User: The target is a retrotransposon gag domain-containing protein from Austropuccinia psidii MF-1. How does the starting nanobody sit on it?

Target: MDIQNESLSSEKEALKQLPEPSSWPKFSRTGEYDHMELIDYIYGLFIYVPSISDYWITARLNKAFKGHASIWYTKMKQIHGRRNWPWWKSEIIKEDSKGTWI

Starting nanobody: QVQLVESGGRLVQTGGSLRLSCAASGDTFNIEFMGWFRQAPGKEREFVAAIDADRGKTYYADSVAGRFTISRDNAKNTVALQMNSLKPEDTAIYYCAALEGTENTPIKAYWGQGTQVTVSS

The two are predicted to dock like this:
Amino acid sequence: MDIQNESLSSEKEALKQLPEPSSWPKFSRTGEYDHMELIDYIYGLFIYVPSISDYWITARLNKAFKGHASIWYTKMKQIHGRRNWPWWKSEIIKEDSKGTWI
Amino acid sequence: QVQLVESGGRLVQTGGSLRLSCAASGDTFNIEFMGWFRQAPGKEREFVAAIDADRGKTYYADSVAGRFTISRDNAKNTVALQMNSLKPEDTAIYYCAALEGTENTPIKAYWGQGTQVTVSS
């Protein structure tokens, strides 16, 4: 089985099964939707459709933030560039433990 | 590289129970999730259940919720699927899957070779 060709074809099918990124729940510092729920939601996308590429998800990760968390996200992306989901998970946990999202 | 080996698939009667097991080996330190998918003849592979390697949070497809239970042993490298109240529609090849990744390696899925479960009417 050619993994590269299977991955591209599987990704097209996976996109049909995922919620539109514009509809993803948005995390902010002050809502009931906390950082662990955000992490669980994003992992849920990978779990239900394991053929989806990490890049496809993380390229659209801005759709999962609002308010001060969105400002934090934008700064992190500007400083660090493209990063994969395990990196973003780690940074989200670190930022929450500091009690800030600036 | 992660290798996954499923075991426990067999023929059972409707209403019966069966326990599947999946062992992961190789570079297993970075497994984030493990789970089960299934594929019936002529159908697409579908999600069954998954468990978070760190926190133990579980996920189930609607079609199996309340009947199947996924669990993980203390080593984090083995997951089991307890299947109760089995129906003929549960007949499928059951595949173990693992999601693996690090801050430097994007999430990637690994698959086992599958184990056959057949539920007779």
């Amino acid at each position: 089985m050619d993994i590269q060709n299977e991955s591209l074809s599987s990704e097209k099918e996976a996109l049909k099964q995922l919620p539109e990124p514009s509809s993803w729940p948005k995390f902010s510092r002050t809502g009931e939707y906390d950082h662990m729920e955000l992490i669980d939601y994003i992992y849920g996308l990978f779990i239900y459709v394991p053929s989806i590429s990490d890049y496809w998800i993380t390229a659209r990760l801005n759709k999962a933030f609002k308010g001060h968390a969105s400002i934090w996200y934008t700064k992190m992306k500007q400083i660090h560039g493209r990063r994969n989901w395990p990196w973003w998970k780690s940074e989200i946990i670190k930022e929450d433990s500091k009690g800030t999202w600036i | 590289q992660v290798q996954l080996v499923e075991s426990g698939g067999r023929l059972v009667q409707t209403g019966g129970s069966l326990r599947l097991s999946c062992a992961a080996s190789g570079d297993t330190f970075n497994i984030e999730f493990m789970g089960w998918f299934r594929q019936a003849p002529g159908k697409e592979r579908e999600f069954v259940a998954a468990i978070d390697a760190d926190r133990g949070k579980t996920y189930y497809a609607d079609s199996v919720a309340g009947r199947f239970t996924i669990s993980r042993d203390n080593a984090k490298n083995t997951v089991a699927l307890q299947m109760n109240s089995l129906k003929p529609e549960d007949t499928a090849i059951y595949y173990c899957a693992a999601l693996e990744g690090t801050e430097n390696t994007p999430i990637k899925a690994y698959w086992g070779q599958g184990t056959q479960v057949t539920v007779s009417s």

Reply: It covers a helical, largely hydrophobic patch. Binder F33, F47, Y59 and L99 gather around target I47, with target Y43, F46 and Y48 alongside. CDR2 forms salt bridges to target D40 and K89, while CDR3 reaches target P50, D54 and N84 through W87. Numbering is sequential along each chain. All structures and binding outcomes here are computed predictions, not measurements.

User: What does T105V/P106V do in CDR3?

Reply: The predicted effect is strongly negative. Binder T105 grazes target N84 and P86, and P106 rests on target D54. The variant cannot be placed reliably, so neither substitution can be singled out.

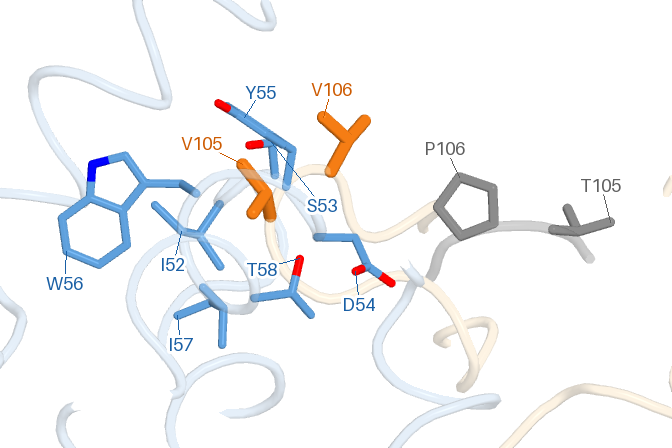
T105V/P106V is overlaid on the earlier pose beside target I52 through T58, with old side chains gray, new ones orange and target residues blue. Throughout, dashed lines are the polar contacts of just the one model drawn; a bond that most other predictions lack is treated as absent in the text.

User: And F33I, in CDR1?

Reply: It has a positive predicted effect, making this the incumbent, the best design so far and the base for subsequent trials. Both side chains lie against target Y43 and I47, so the smaller, branched one may simply fit better.

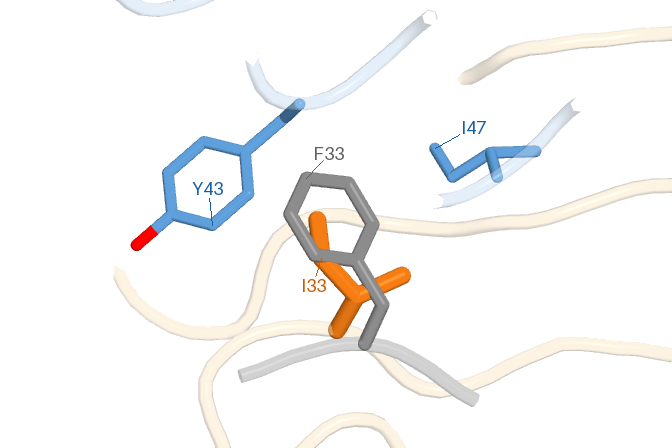
F33I is shown with target Y43 and I47.

User: What about R55S/T105G, across CDR2 and CDR3?

Reply: The prediction is sharply negative. Serine removes an arginine that touches target M36 and pairs with D40, while glycine may loosen CDR3. With no dependable pose, either explanation is tentative.

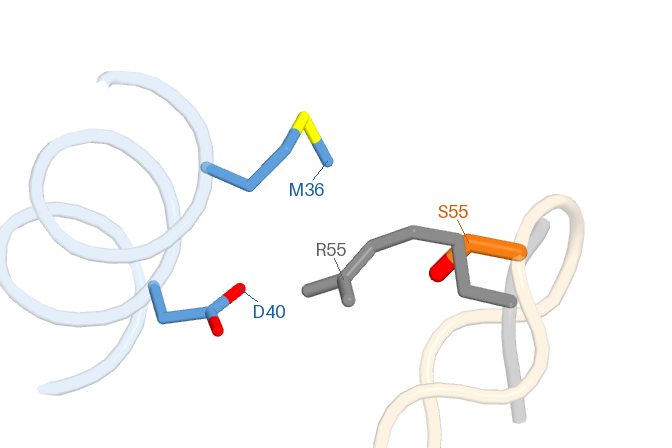
R55S appears beside target M36 and D40.

User: How does T105N/A109I fare in CDR3?

Reply: Its predicted effect is negative. Binder N105 gains a backbone hydrogen bond to target N84, but I109 only brushes target P50, where alanine sits snugly, and binder L99 leaves target F46. The lost packing may outweigh the bond.

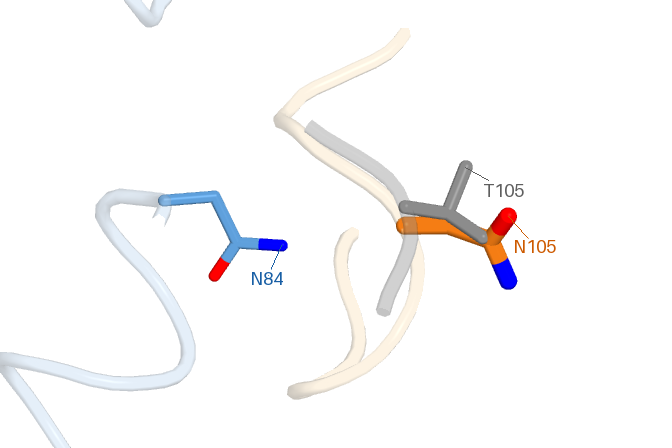
T105N is drawn with target N84.

User: And G101Y, in the same loop?

Reply: A large negative effect is predicted. The glycine just reaches target P86, and the variant has no reliable placement. Perhaps the ring lacks room, or the loop needs glycine's flexibility.

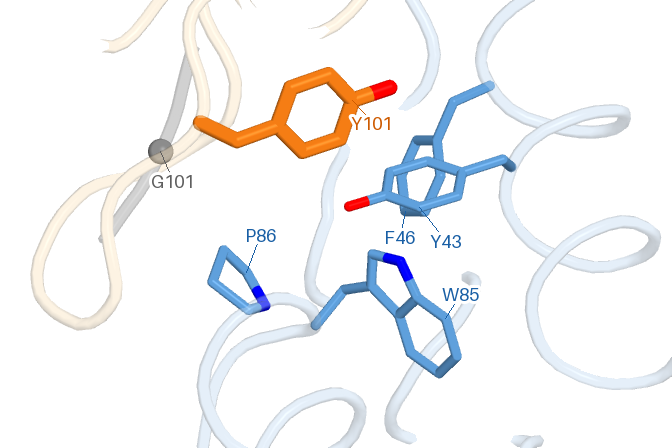
G101Y is shown among target Y43, F46, W85 and P86.

User: What happens with R55E/N104D?

Reply: This comes out strongly negative in the prediction. Binder position 55 loses target M36 and D40, and binder D54 loses its salt bridge to target K89, although binder K57 gains one to D40. Position 104 in CDR3 skims target N84 either way. Another acid near D40 plausibly causes repulsion.

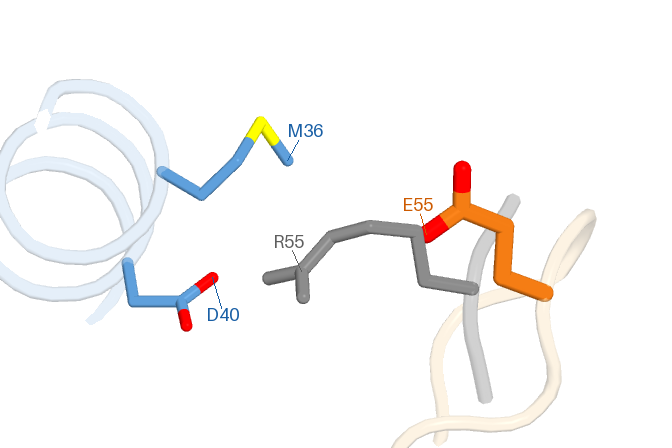
R55E is pictured with target M36 and D40.

User: What about L99F/A109W in CDR3?

Reply: The predicted effect is positive, and both substitutions join the incumbent. Binder position 99 keeps target F46 and trades I47 for Y43. Tryptophan spans target I47 and P50, where alanine reaches only P50. Broader hydrophobic coverage may explain the gain.

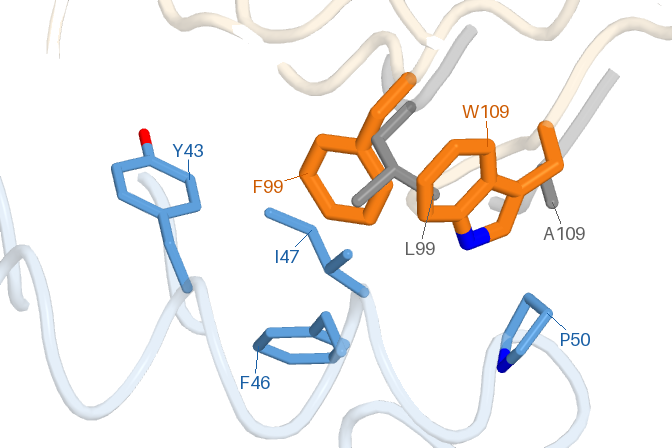
L99F/A109W appears with target Y43, F46, I47 and P50.

User: How does Y59L do in CDR2?

Reply: It is predicted to have a negative effect. Leucine retains target I47 but gives up G44 and the hydrogen bond to D40's backbone, suggesting that tyrosine's reach and hydroxyl matter. Binder D54 also loses its pairing with target K89.

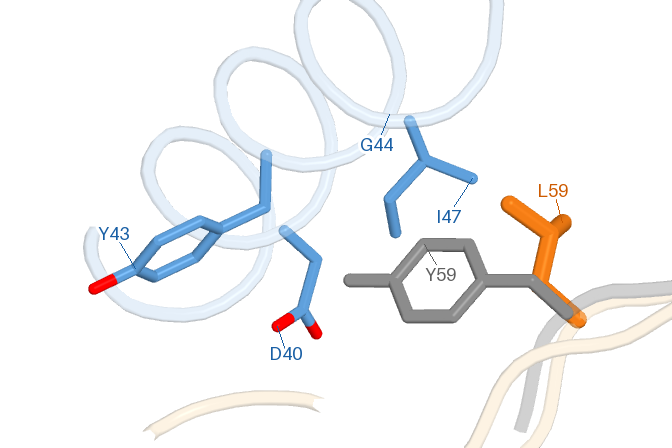
Y59L is drawn beside target D40, Y43, G44 and I47.

User: And A50V/T105N, in CDR2 and CDR3?

Reply: The computed effect is negative, and large. Binder position 50 still meets target I47, and 105 keeps its backbone bond to target N84. However, binder Y59 loses its bond to target D40's backbone, perhaps because valine crowds that area.

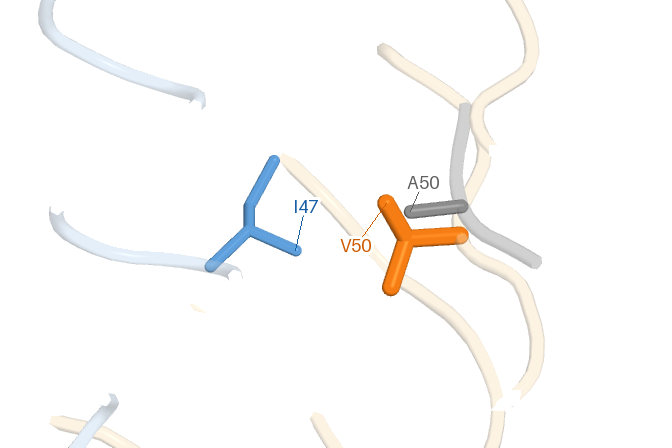
A50V is shown with target I47.

User: What does R55Y/K57R do within CDR2?

Reply: Here the prediction is negative. Binder Y55 keeps target M36, and the salt bridge to target D40 passes to R57. Binder A50 loses target I47, and Y59's bond leaves D40's backbone for its side chain. Relocating the bridge apparently does not replace the original arrangement.

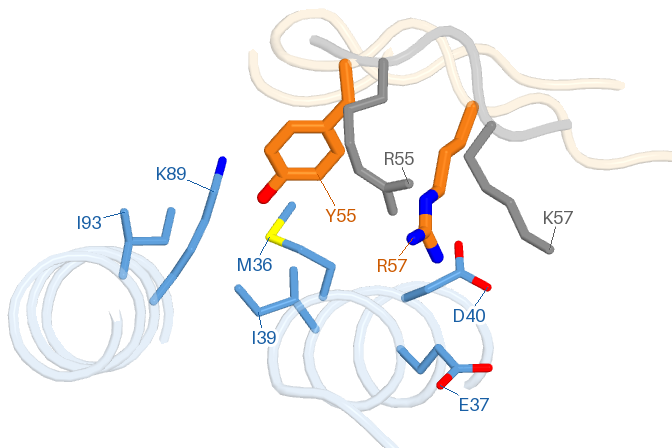
R55Y/K57R appears among target M36, E37, I39, D40, K89 and I93.

User: And T105S alone?

Reply: The predicted effect is neutral, so the incumbent stays. Both residues make a backbone hydrogen bond to target N84, suggesting that threonine's methyl group adds little.

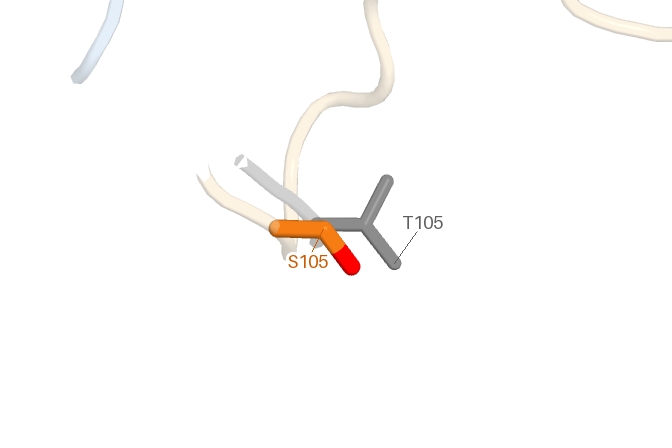
T105S is shown with no target residue near enough to draw.

User: What about I33Y?

Reply: Strongly negative is the prediction. Tyrosine still contacts target Y43 and I47, but binder Y59 loses its bond to target D40's backbone. Since phenylalanine also trails isoleucine here, a ring may be too bulky.

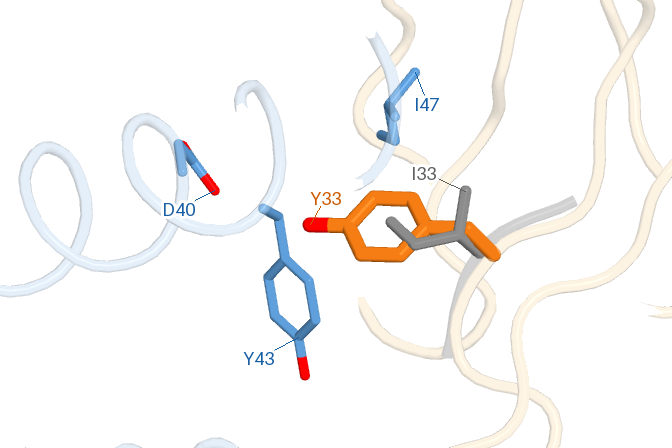
I33Y is pictured with target D40, Y43 and I47.

User: How does A50V/D54P fare in CDR2?

Reply: The pair has a large negative predicted effect. Valine stays against target I47, but proline removes the salt bridge to target K89, which now lies near the like charge of binder R55. Both trials containing A50V do badly, though neither isolates it.

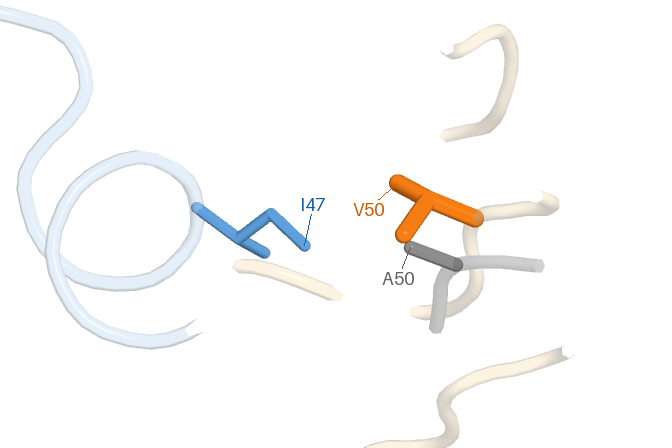
A50V is drawn beside target I47.

User: And F99L/I107P in CDR3?

Reply: The prediction is positive, giving a new incumbent. Binder position 99 keeps target Y43 and F46, and 107 keeps target F46, D54 and P86. Nearby, binder E103 regains a backbone bond to target N84, and P106 returns to target D54. Proline may steady a useful loop shape.

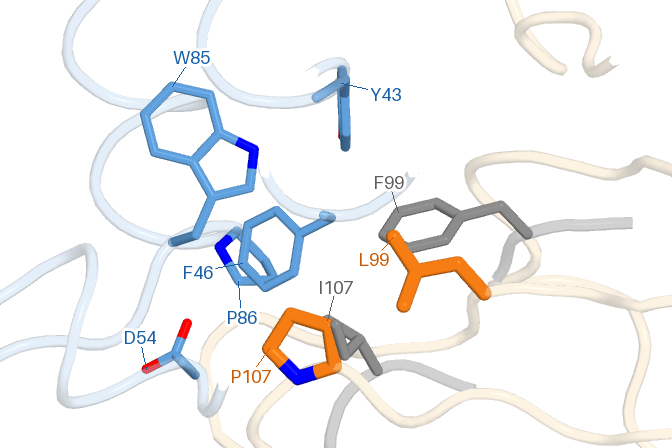
F99L/I107P appears with target Y43, F46, D54, W85 and P86.

User: What does P106N/P107T do?

Reply: Essentially no change is predicted, and the incumbent stands. Binder N106 adds a hydrogen bond to target N84, and T107 bonds to target D54 but loses P86. Binder Y59 also loses its bond to target D40's backbone, so gains and losses may cancel.

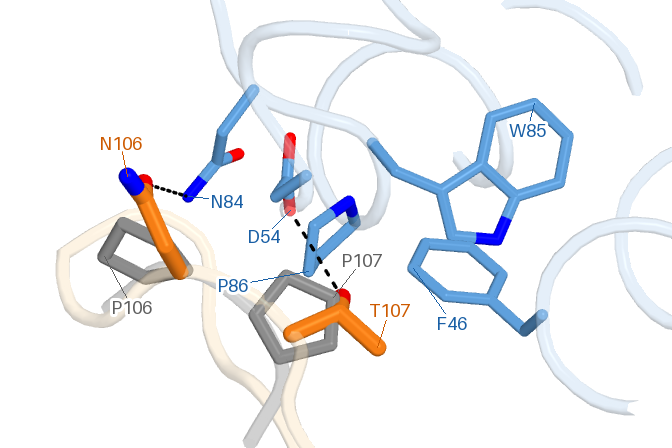
P106N/P107T is shown with target F46, D54, N84, W85 and P86.

User: And R55M by itself?

Reply: Its predicted effect is negative. Methionine preserves contact with target M36 but cannot form the salt bridge to D40, and binder A50 slips off target I47. This single substitution suggests that arginine's charge matters beyond its length.

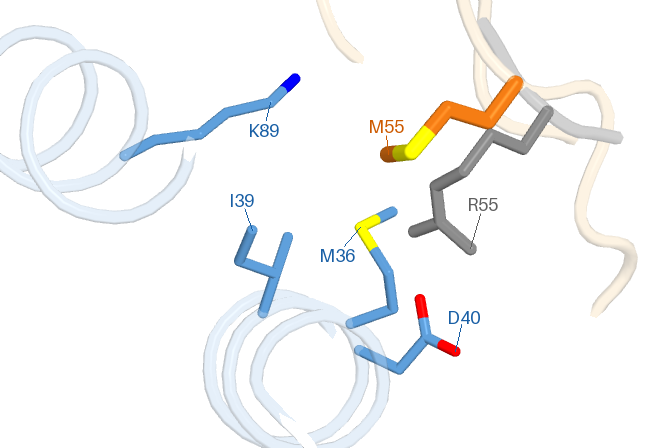
R55M is drawn among target M36, I39, D40 and K89.

User: What about L99F on its own?

Reply: The computed effect is neutral, so L99 stays. Either residue contacts target Y43 and F46, though with phenylalanine binder P107 loses F46. This points to I107P as the source of the gain from F99L/I107P.

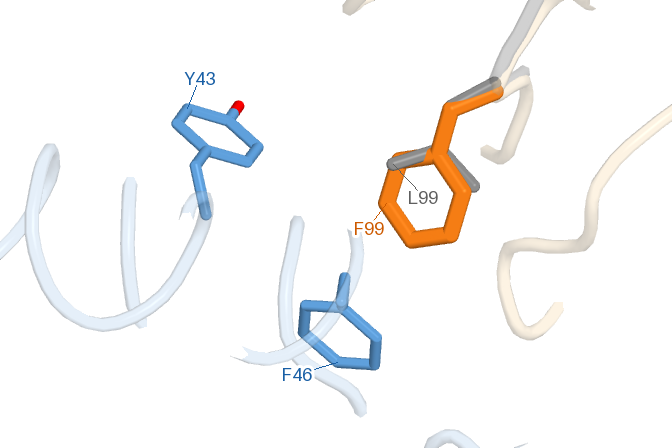
L99F appears beside target Y43 and F46.

User: How does A50L/W109V do?

Reply: A strongly negative effect is predicted. Binder L50 only grazes target G44 and I47. V109 keeps target I47 but loses tryptophan's contacts with F46 and P50, including a hydrogen bond to F46's backbone. The nanobody shifts, possibly from added bulk at one site and lost coverage at the other.

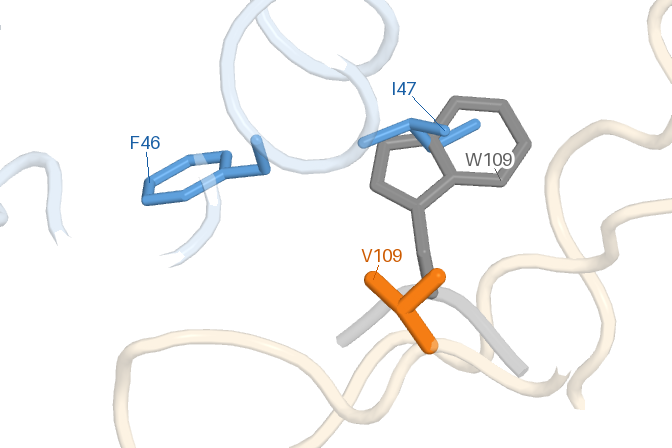
W109V is shown with target F46 and I47, with the old binder overlaid on the new pose.

User: Which design is best overall?

Reply: The incumbent carrying F33I/I107P/A109W, whose predicted effect relative to the start is strongly positive, with a confidently modelled interface.

Its sequence: QVQLVESGGRLVQTGGSLRLSCAASGDTFNIEIMGWFRQAPGKEREFVAAIDADRGKTYYADSVAGRFTISRDNAKNTVALQMNSLKPEDTAIYYCAALEGTENTPPKWYWGQGTQVTVSS

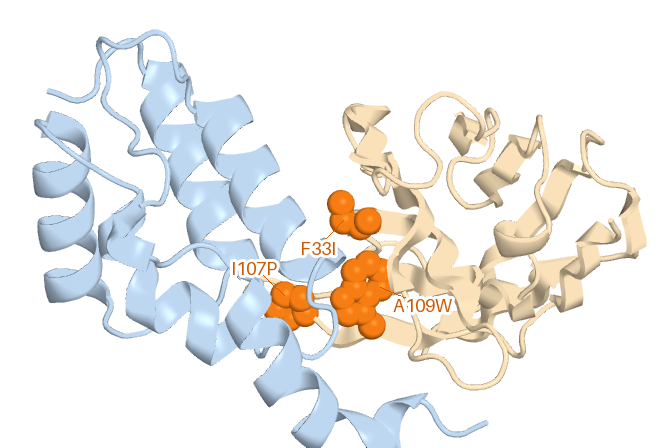
The whole final complex shows the target in pale blue, the binder in pale orange and side chains differing from the start as orange spheres.

User: What does this target want from a binder?

Reply: The predictions favor closely fitted hydrophobic coverage of target Y43, F46, I47 and P50. On the binder, that means compact isoleucine at 33, leucine or phenylalanine at 99, and probably small alanine at 50 and broad tryptophan at 109, although neither of those two is varied alone. Framework F37, F47 and W111 complete the patch.

Around it, they favor complementary polar groups: binder R55 against target D40, Y59 reaching D40's backbone, and probably binder D54 against target K89. In CDR3, proline at 107 suits target F46, D54 and P86, though the hydrogen-bonding N106/T107 pair does about as well. Position 105 accepts threonine or serine.

They disfavor aromatic rings at binder 33, tyrosine at 101, leucine at 59 and loss of the positive charge at 55. Larger side chains at 50 also look risky, though that evidence comes only from paired substitutions.